Designing a minibinder against a TauD/TfdA-like domain

A phenylalanine, flanked by a proline and an isoleucine on a loop, was the most distinctive residue of this site on a bacterial TauD/TfdA-like domain-containing protein. The binder was a three-helix, 71-residue miniprotein. All structures and binding outcomes here were computed, and none was tested experimentally.

Target sequence: MSDYRYIDVHPIAGAIGGEVRGVDLKSVETAAWDEIRAAFHDRLVLFFPGQDLNAPEMAVAGAHFGELAYYPFIEGLEEEPYVIPLIKEASERKNFGEGWHSDTTYTERPPMATGLYSIEVPEVGGDTMFANMYLAYETLSDGMKEMLAPLRAVNSSAARKDGGRASGNSYQSVKLIKHDADLEGIHPVVRTHPETGRKALYVNALHTTHFVSWTREESKPVLEYLYRHKSRPEFTCRYSWAPNTFAIWDNRAAQHFALNDYHGQRREMRRLSIAGEVPA

Starting binder: SIMSDELFDKVLEMVMRMGGITQEQAEEIRALHDEFMAELERIKGETTEAERRARYRQFLREVADAVGFEI

Here is the predicted structure of the unmutated complex.
């Protein structure tokens, strides 16, 4: 139970996650927003069930956490370009956000937070898990902390499907864009959160390839240990979505995993991003 | 929905700021977007709005793939 004056935060699990009940995000006062941001830093991901937000209203709510950012190269909604639809049709098998990660770590300035609003969710399945990267770091031995402290890691976008060229498309002019290697963001393995000052483990299996100045082969056993460690059940929460739920999570201190266990069912979400800084 | 020229420029500026593309790449992508939008206008009388939106999504997907973004 939180000790907030204007909001009521119900912890989802010991390590991470809070459900804020009885709040209408369209009519939140400034003092309540101060408490919402404090709860965000404390719980790392907040869920606001029972909302009725259109896309512009979702964007207004998200802007209380920082500067809104466009998602690269996905068309936004006409009424609010910062908000993009995420739709998995019943016939599709791929899911958005499989595997433990924080968003777009293969860029120089990854988003600090991501907002998500549920429109249509499966009756069963499609839950999202979150993990506390402060605890992942804090529970490491002193020896591991000392080893990791000076390390930076390369985070790369997924390998291109066709070895670095655009797959067969009808827009031949796009083939003229110079094809380089995958995008890379080089970031500290141990990230200091710019607002709380706490240290978080900042590697993920989706994007992290190796430590700077180490080989991939040398990096692999250390990274594999860190991946097993950071996803221990004690560090996690799991959220079962209902429609009309706004969620926001801290990419700097949490990682997340969208479960792909609802084949044959449609899922529709809306997403926005909050601009971040260079990790330090 | 299909981005206006002004909105597309803002997207390119944000992608550059996050470190996702260089200035040179942004200029190339802007030129490609101009050519693509001219093509969409040319086929407007022969296509539905839904078809043009689908082609626009494919164009954006191909740009993302070419510069290394996951979408």
């Amino acid at each position: 139970m939180s000790d907030y004056r204007y909001i009521d935060v119900h912890p989802i699990a010991g390590a991470i996650g809070g459900e804020v009940r009885g709040v209408d995000l369209k009519s939140v006062e400034t003092a309540a927003w101060d408490e919402i941001r404090a709860a965000f830093h404390d719980r790392l991901v907040l869920f606001f069930p029972g909302q009725d937000l259109n896309a512009p209203e979702m964007a207004v709510a998200g802007a209380h956490f920082g500067e809104l950012a466009y998602y690269p190269f996905i068309e936004g909604l006409e009424e609010e370009p910062y908000v993009i639809p995420l739709i998995k049709e019943a016939s599709e098998r791929k899911n958005f956000g499989e595997g433990w990660h924080s968003d777009t770590t293969y860029t120089e300035r990854p988003p600090m937070a991501t907002g998500l609003y549920s429109i249509e969710v499966p009756e069963v399945g499609g839950d999202t898990m979150f993990a506390n990267m402060y605890l992942a770091y804090e529970t490491l031995s002193d020896g591991m902390k000392e080893m990791l402290a000076p390390l930076r890691a390369v985070n790369s976008s997924a390998a291109r499907k066709d070895g670095g060229r655009a797959s067969g498309n009808s827009y031949q002019s796009v083939k003229l864009i110079k094809h380089d290697a995958d995008l890379e963001g080089i970031h500290p393995v141990v990230r200091t959160h710019p607002e709380t000052g706490r240290k978080a483990l900042y590697v993920n299996a989706l994007h992290t390839t190796h430590f700077v100045s180490w080989t991939r082969e040398e990096s692999k056993p250390v990274l594999e240990y860190l991946y097993r460690h950071k996803s221990r059940p004690e560090f996690t929460c799991r959220y079962s979505w209902a429609p009309n739920t706004f969620a926001i999570w801290d990419n700097r201190a949490a990682q997340h995993f969208a479960l792909n266990d609802y084949h044959g069912q449609r899922r529709e979400m809306r997403r926005l991003s909050i601009a971040g800084e260079v990790p330090a | 929905s299909i981005m206006s020229d002004e909105l597309f420029d803002k997207v390119l500026e944000m992608v550059m700021r996050m470190g996702g593309i260089t200035q040179e790449q942004a200029e190339e992508i802007r030129a490609l977007h101009d050519e693509f939008m001219a093509e969409l206008e040319r086929i407007k009388g022969e296509t539905t709005e839904a078809e043009r939106r689908a082609r626009y999504r494919q164009f954006l997907r191909e740009v993302a793939d070419a510069v290394g973004f996951e979408i």

The target's Phe73 began among hydrophobic side chains from across the binder. Each design made replacements in the binder, starting from the best design so far, and was judged against it.

The first design changed lysine 10 to phenylalanine and tyrosine 56 to arginine, and computationally it bound far less favorably. Lys10 had rested against the target's Tyr70, while Tyr56 had grazed its Glu75. The variant could not be placed reliably, leaving the cause unknown.

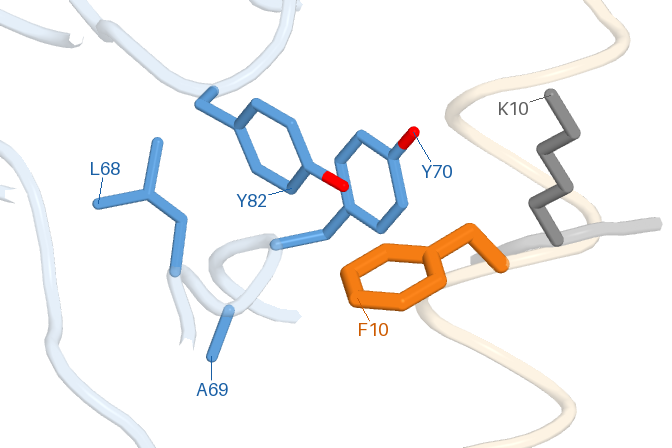
Lysine 10 to phenylalanine, overlaid on the earlier pose near target Ala69 and Tyr70, with the old side chain gray, the new one orange and target residues blue. Only one of the repeated predictions is pictured each time, with dashes for its possible hydrogen bonds; the text follows the consensus of the predictions, so the two can differ.

Modelling isoleucine 2 to valine suggested unchanged binding. This loop position went from brushing the target's Glu75 to hydrogen bonding with it through the backbone, which needs no particular side chain. Ile2 stayed.

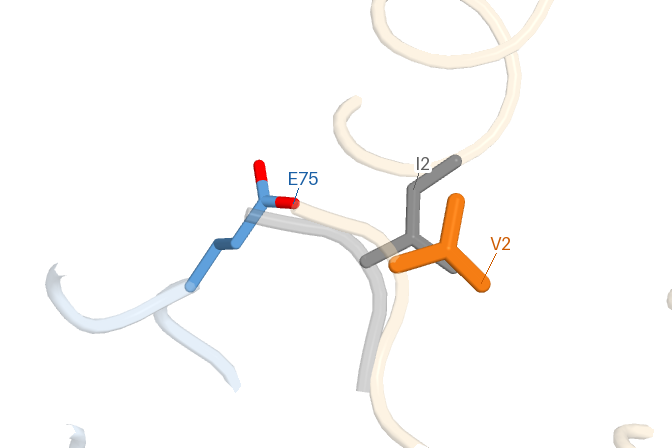
Isoleucine 2 to valine beside target Glu75.

Glutamate 46 to asparagine with glutamate 62 to aspartate was expected to make binding far weaker. Glu46, in a loop, had no lasting target contact, whereas Glu62 had lain against the target's Tyr171 and Val174. No dependable pose emerged to explain the drop.

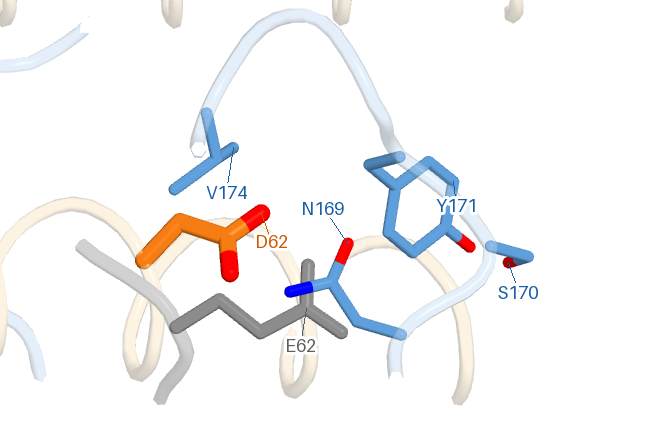
Glutamate 62 to aspartate, overlaid on the earlier pose near target Tyr171 and Val174.

Leucine 32 to alanine, in helix 2, appeared in the predictions to boost binding. Leucine had touched the target's Ser173, Val174 and Ile177, and alanine kept only Ser173. However, the binder's Glu24 gained a salt bridge to the target's Lys178, and Gln25 a hydrogen bond to that lysine's backbone. Less bulk may have let the helix settle differently. This became the best design so far.

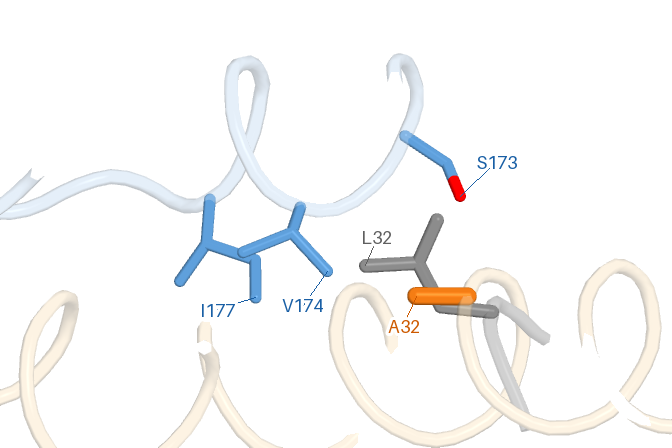
Leucine 32 to alanine near target Ser173, Val174 and Ile177.

With glutamate 62 to aspartate alone, the binder was computed to bind comparably. The shorter acid kept the target's Ser170 and touched Val174, but lost Tyr171 and the hydrogen bond to its backbone. Glu62 stayed. Since Ala32 was now present, this did not prove that Asn46 caused the earlier drop.

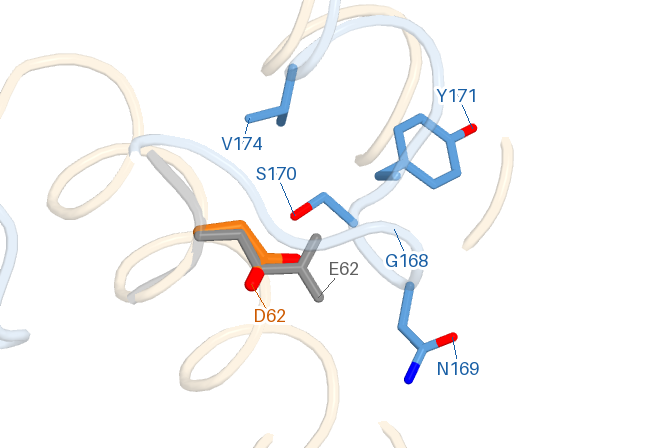
Glutamate 62 to aspartate near target Ser170, Tyr171 and Val174.

Modelling glutamate 70 to glycine suggested poorer binding. In the binder's tail, Glu70 had hydrogen bonded to the target's His207 and, through its backbone, to Tyr71 and Tyr106. Glycine only skimmed Tyr106, probably because losing the carboxylate and adding flexibility loosened the tail.

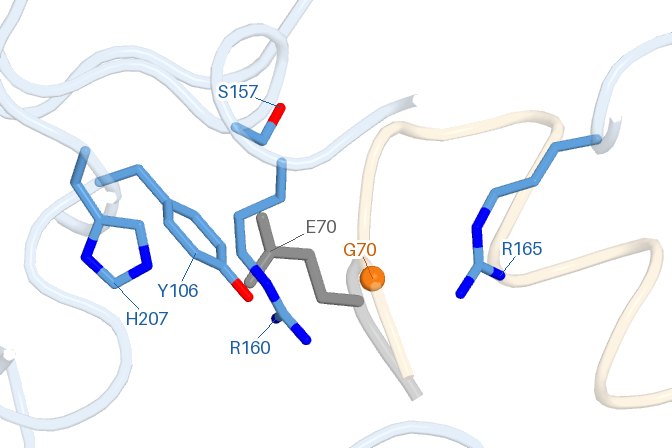
Glutamate 70 to glycine near target Tyr106, Ser157 and His207.

Phenylalanine 36 to valine was expected to make binding neither stronger nor weaker. Both side chains met the target's Tyr171, which gained the binder's Glu39 as a partner and lost Glu62. A ring seemed unnecessary here, though Phe36 stayed.

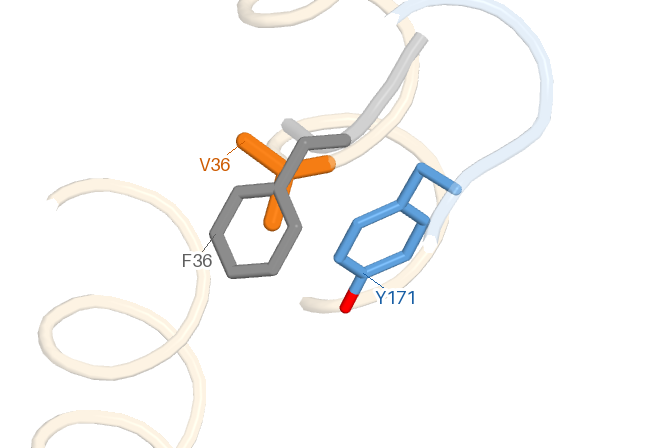
Phenylalanine 36 to valine beside target Tyr171.

Methionine 14 to aspartate with glycine 68 to asparagine appeared to boost predicted binding. In helix 1, Asp14 traded methionine's contacts with the target's Ala69, Tyr70 and Pro72 for a hydrogen bond to the Tyr70 backbone. Asn68 kept glycine's backbone bond to the target's Ser157, while the binder's Val67 and Phe69 gained contacts with target Phe73 and Tyr71, respectively. Neither replacement was tried alone, so the credit stayed shared. Both joined Ala32 in the best design so far.

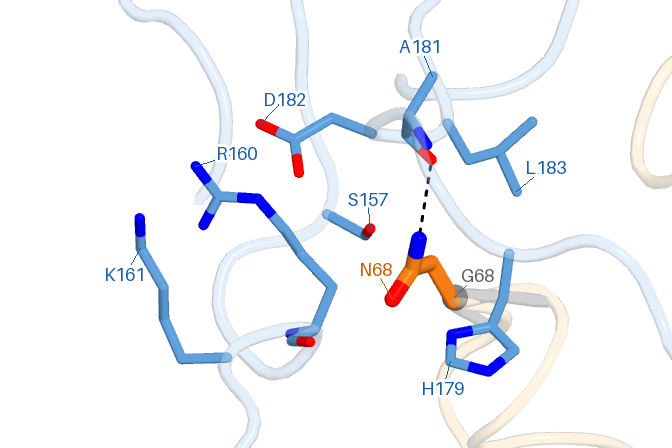
Glycine 68 to asparagine near target Ser157, Asp182 and Leu183.

Computationally, the binder carrying alanine 66 to tyrosine bound less favorably. Tyrosine kept alanine's contact with the target's Ile177, hydrogen bonded to its backbone and reached Asp180. Yet the binder's Val15 lost target Phe73 and its Glu70 lost Ser157, so the ring may have nudged the binder out of position.

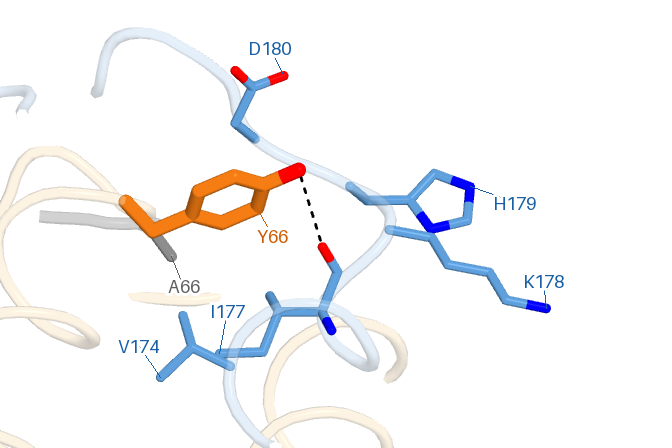
Alanine 66 to tyrosine near target Ile177 and Asp180.

Modelling aspartate 65 to tryptophan suggested unchanged binding. Aspartate had scarcely reached the target's Arg165, while the indole lay against Arg160, Gly164 and Arg165. Aromatic rings often suit arginines, but this added contact brought no evident gain, and Asp65 stayed.

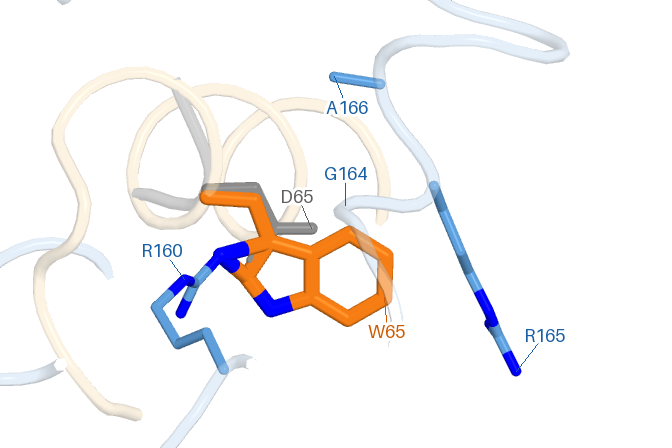
Aspartate 65 to tryptophan near target Arg160, Gly164 and Arg165.

Lysine 10 to tryptophan with phenylalanine 69 to valine was expected to make binding far weaker. Trp10 still met the target's Tyr70. Val69 kept the target's Pro72 and Phe73 but lost Tyr71, Tyr106 and Leu183. An underfilled hydrophobic patch was a plausible cause, although Trp10 could also have contributed.

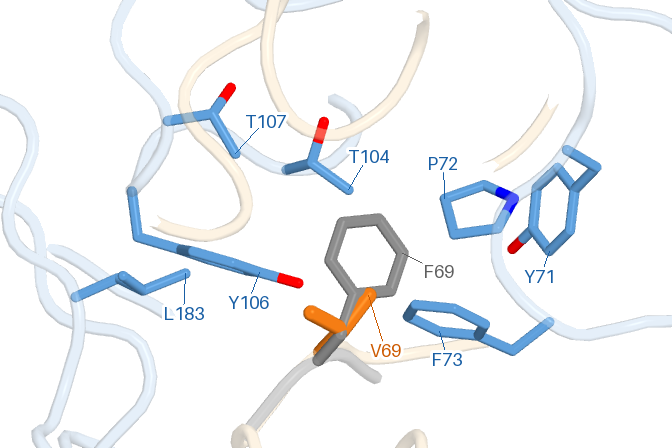
Phenylalanine 69 to valine among target Tyr71, Pro72, Phe73, Tyr106 and Leu183.

Valine 67 to threonine appeared to compromise predicted binding. Valine had sat against the target's Phe73, whereas threonine only brushed it, Ile177 and Leu183. The two are similar in shape, so a hydroxyl probably suited these greasy surroundings less well than a methyl.

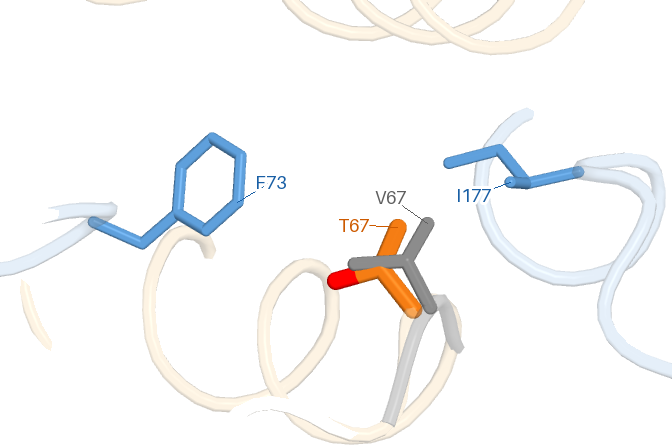
Valine 67 to threonine near target Phe73 and Ile177.

The binder carrying aspartate 65 to tryptophan and glutamate 70 to tyrosine was computed to bind less favorably. Trp65 touched the target's Arg165. Tyr70 in the binder stayed against the target's Tyr106 and Ser157 but lost the hydrogen bonds to Tyr71 and His207. Trp65 alone had been neutral, which pointed to the loss of glutamate, as with glycine.

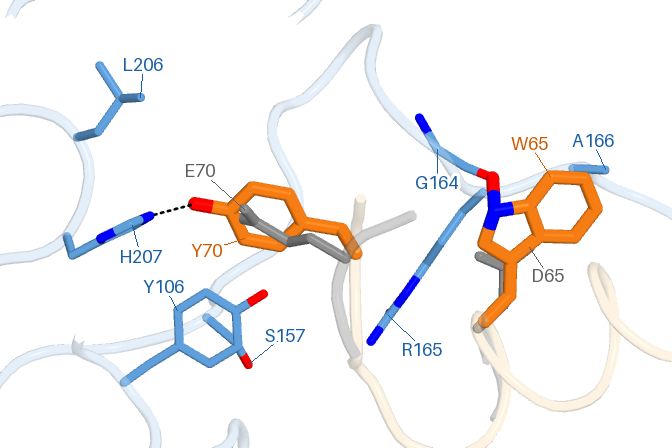
Glutamate 70 to tyrosine and aspartate 65 to tryptophan near target Tyr106, Ser157, Arg165 and His207.

Modelling alanine 64 to arginine with aspartate 65 to glutamate suggested poorer binding. Arg64 kept the target's Phe73, hydrogen bonded to its backbone and reached Ile74, while Glu65 grazed the target's His179 instead of Arg165. The binder's Phe69 lost target Tyr71 and Phe73, perhaps through crowding by arginine, though neither replacement was isolated.

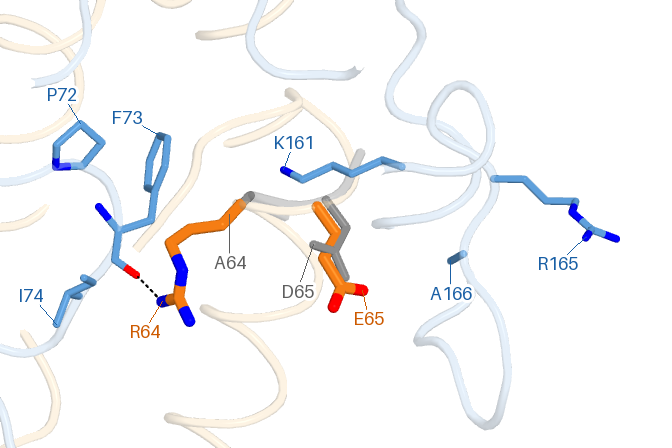
Alanine 64 to arginine and aspartate 65 to glutamate near target Phe73, Ile74 and Arg165.

Glutamate 28 to glutamine was expected to leave binding about the same. Both touched the target's Ile177 and hydrogen bonded to its Lys178 backbone, so the charge seemed dispensable. Glu28 stayed.

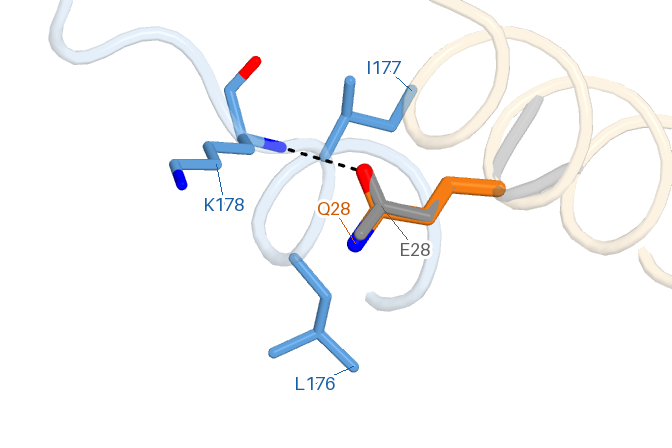
Glutamate 28 to glutamine near target Ile177 and Lys178.

Valine 15 to serine appeared neutral in the predictions. Serine kept the target's Pro72 and lost Phe73, but the binder's Met18 and Ile21 picked up those two residues, respectively, possibly compensating. Val15 stayed.

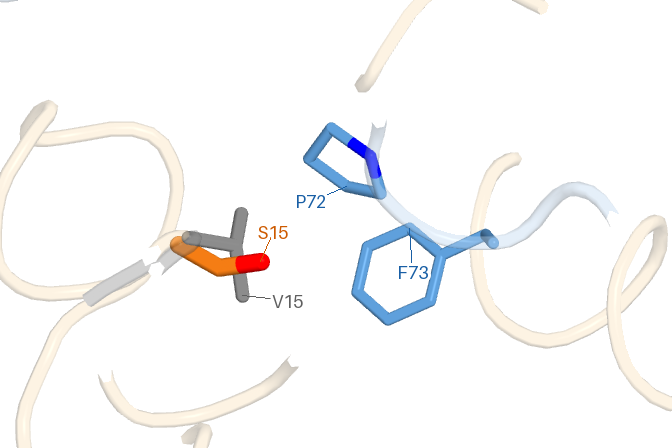
Valine 15 to serine near target Pro72 and Phe73.

Computationally, isoleucine 21 to leucine with phenylalanine 59 to tryptophan bound less favorably. Leu21 made fuller contact with the target's Phe73, which lost the binder's Val15. Trp59 kept the target's Tyr171 and gave up Val174 for a hydrogen bond to Ser173. These exchanges did not reveal which replacement was responsible.

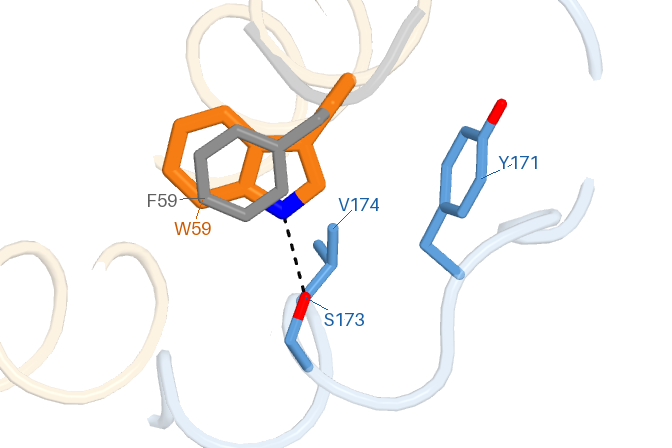
Phenylalanine 59 to tryptophan near target Tyr171, Ser173 and Val174.

The best design overall carried methionine 14 to aspartate, leucine 32 to alanine and glycine 68 to asparagine. It had a confidently modelled interface and was predicted to bind far better than the starting binder.

Final binder: SIMSDELFDKVLEDVMRMGGITQEQAEEIRAAHDEFMAELERIKGETTEAERRARYRQFLREVADAVNFEI

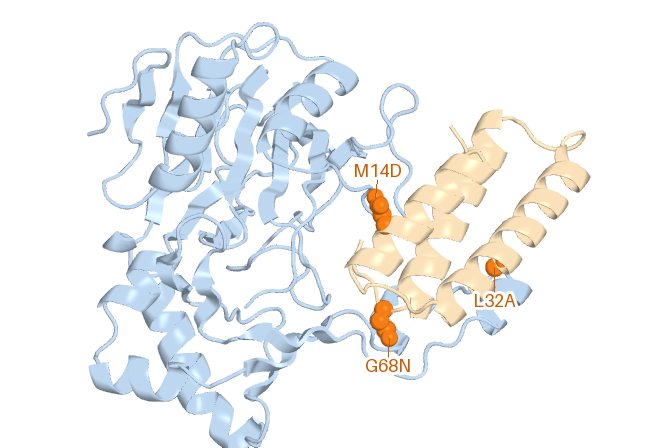
The final complex, with the target pale blue, the binder pale orange and the side chains that differ from the start as orange spheres.

For this target, the predictions favored a hydrophobic surround for its Phe73, including the binder's Ile29, Leu60, Val63, Ala64 and Val67. In the binder's tail, they favored glutamate at 70, bonded to target His207, and, less certainly, a large ring at 69 spanning target Tyr71, Tyr106 and Leu183. Small side chains suited binder positions 32 and 66, facing the target's Ser173 and Ile177. Asp14 and Asn68 were favored as a pair, and the binder's Phe59 and Glu62 covered target Tyr171.

The predictions argued against threonine at binder position 67, tyrosine at 66, and glycine or tyrosine at 70. Rings at 10, arginine at 64 and tryptophan at 59 were suspect only as parts of paired replacements. Positions 2, 15, 28, 36, 62 and 65 tolerated the single replacements tried. Extra contacts from a larger side chain were no guarantee of better predicted binding, especially when contacts elsewhere slipped.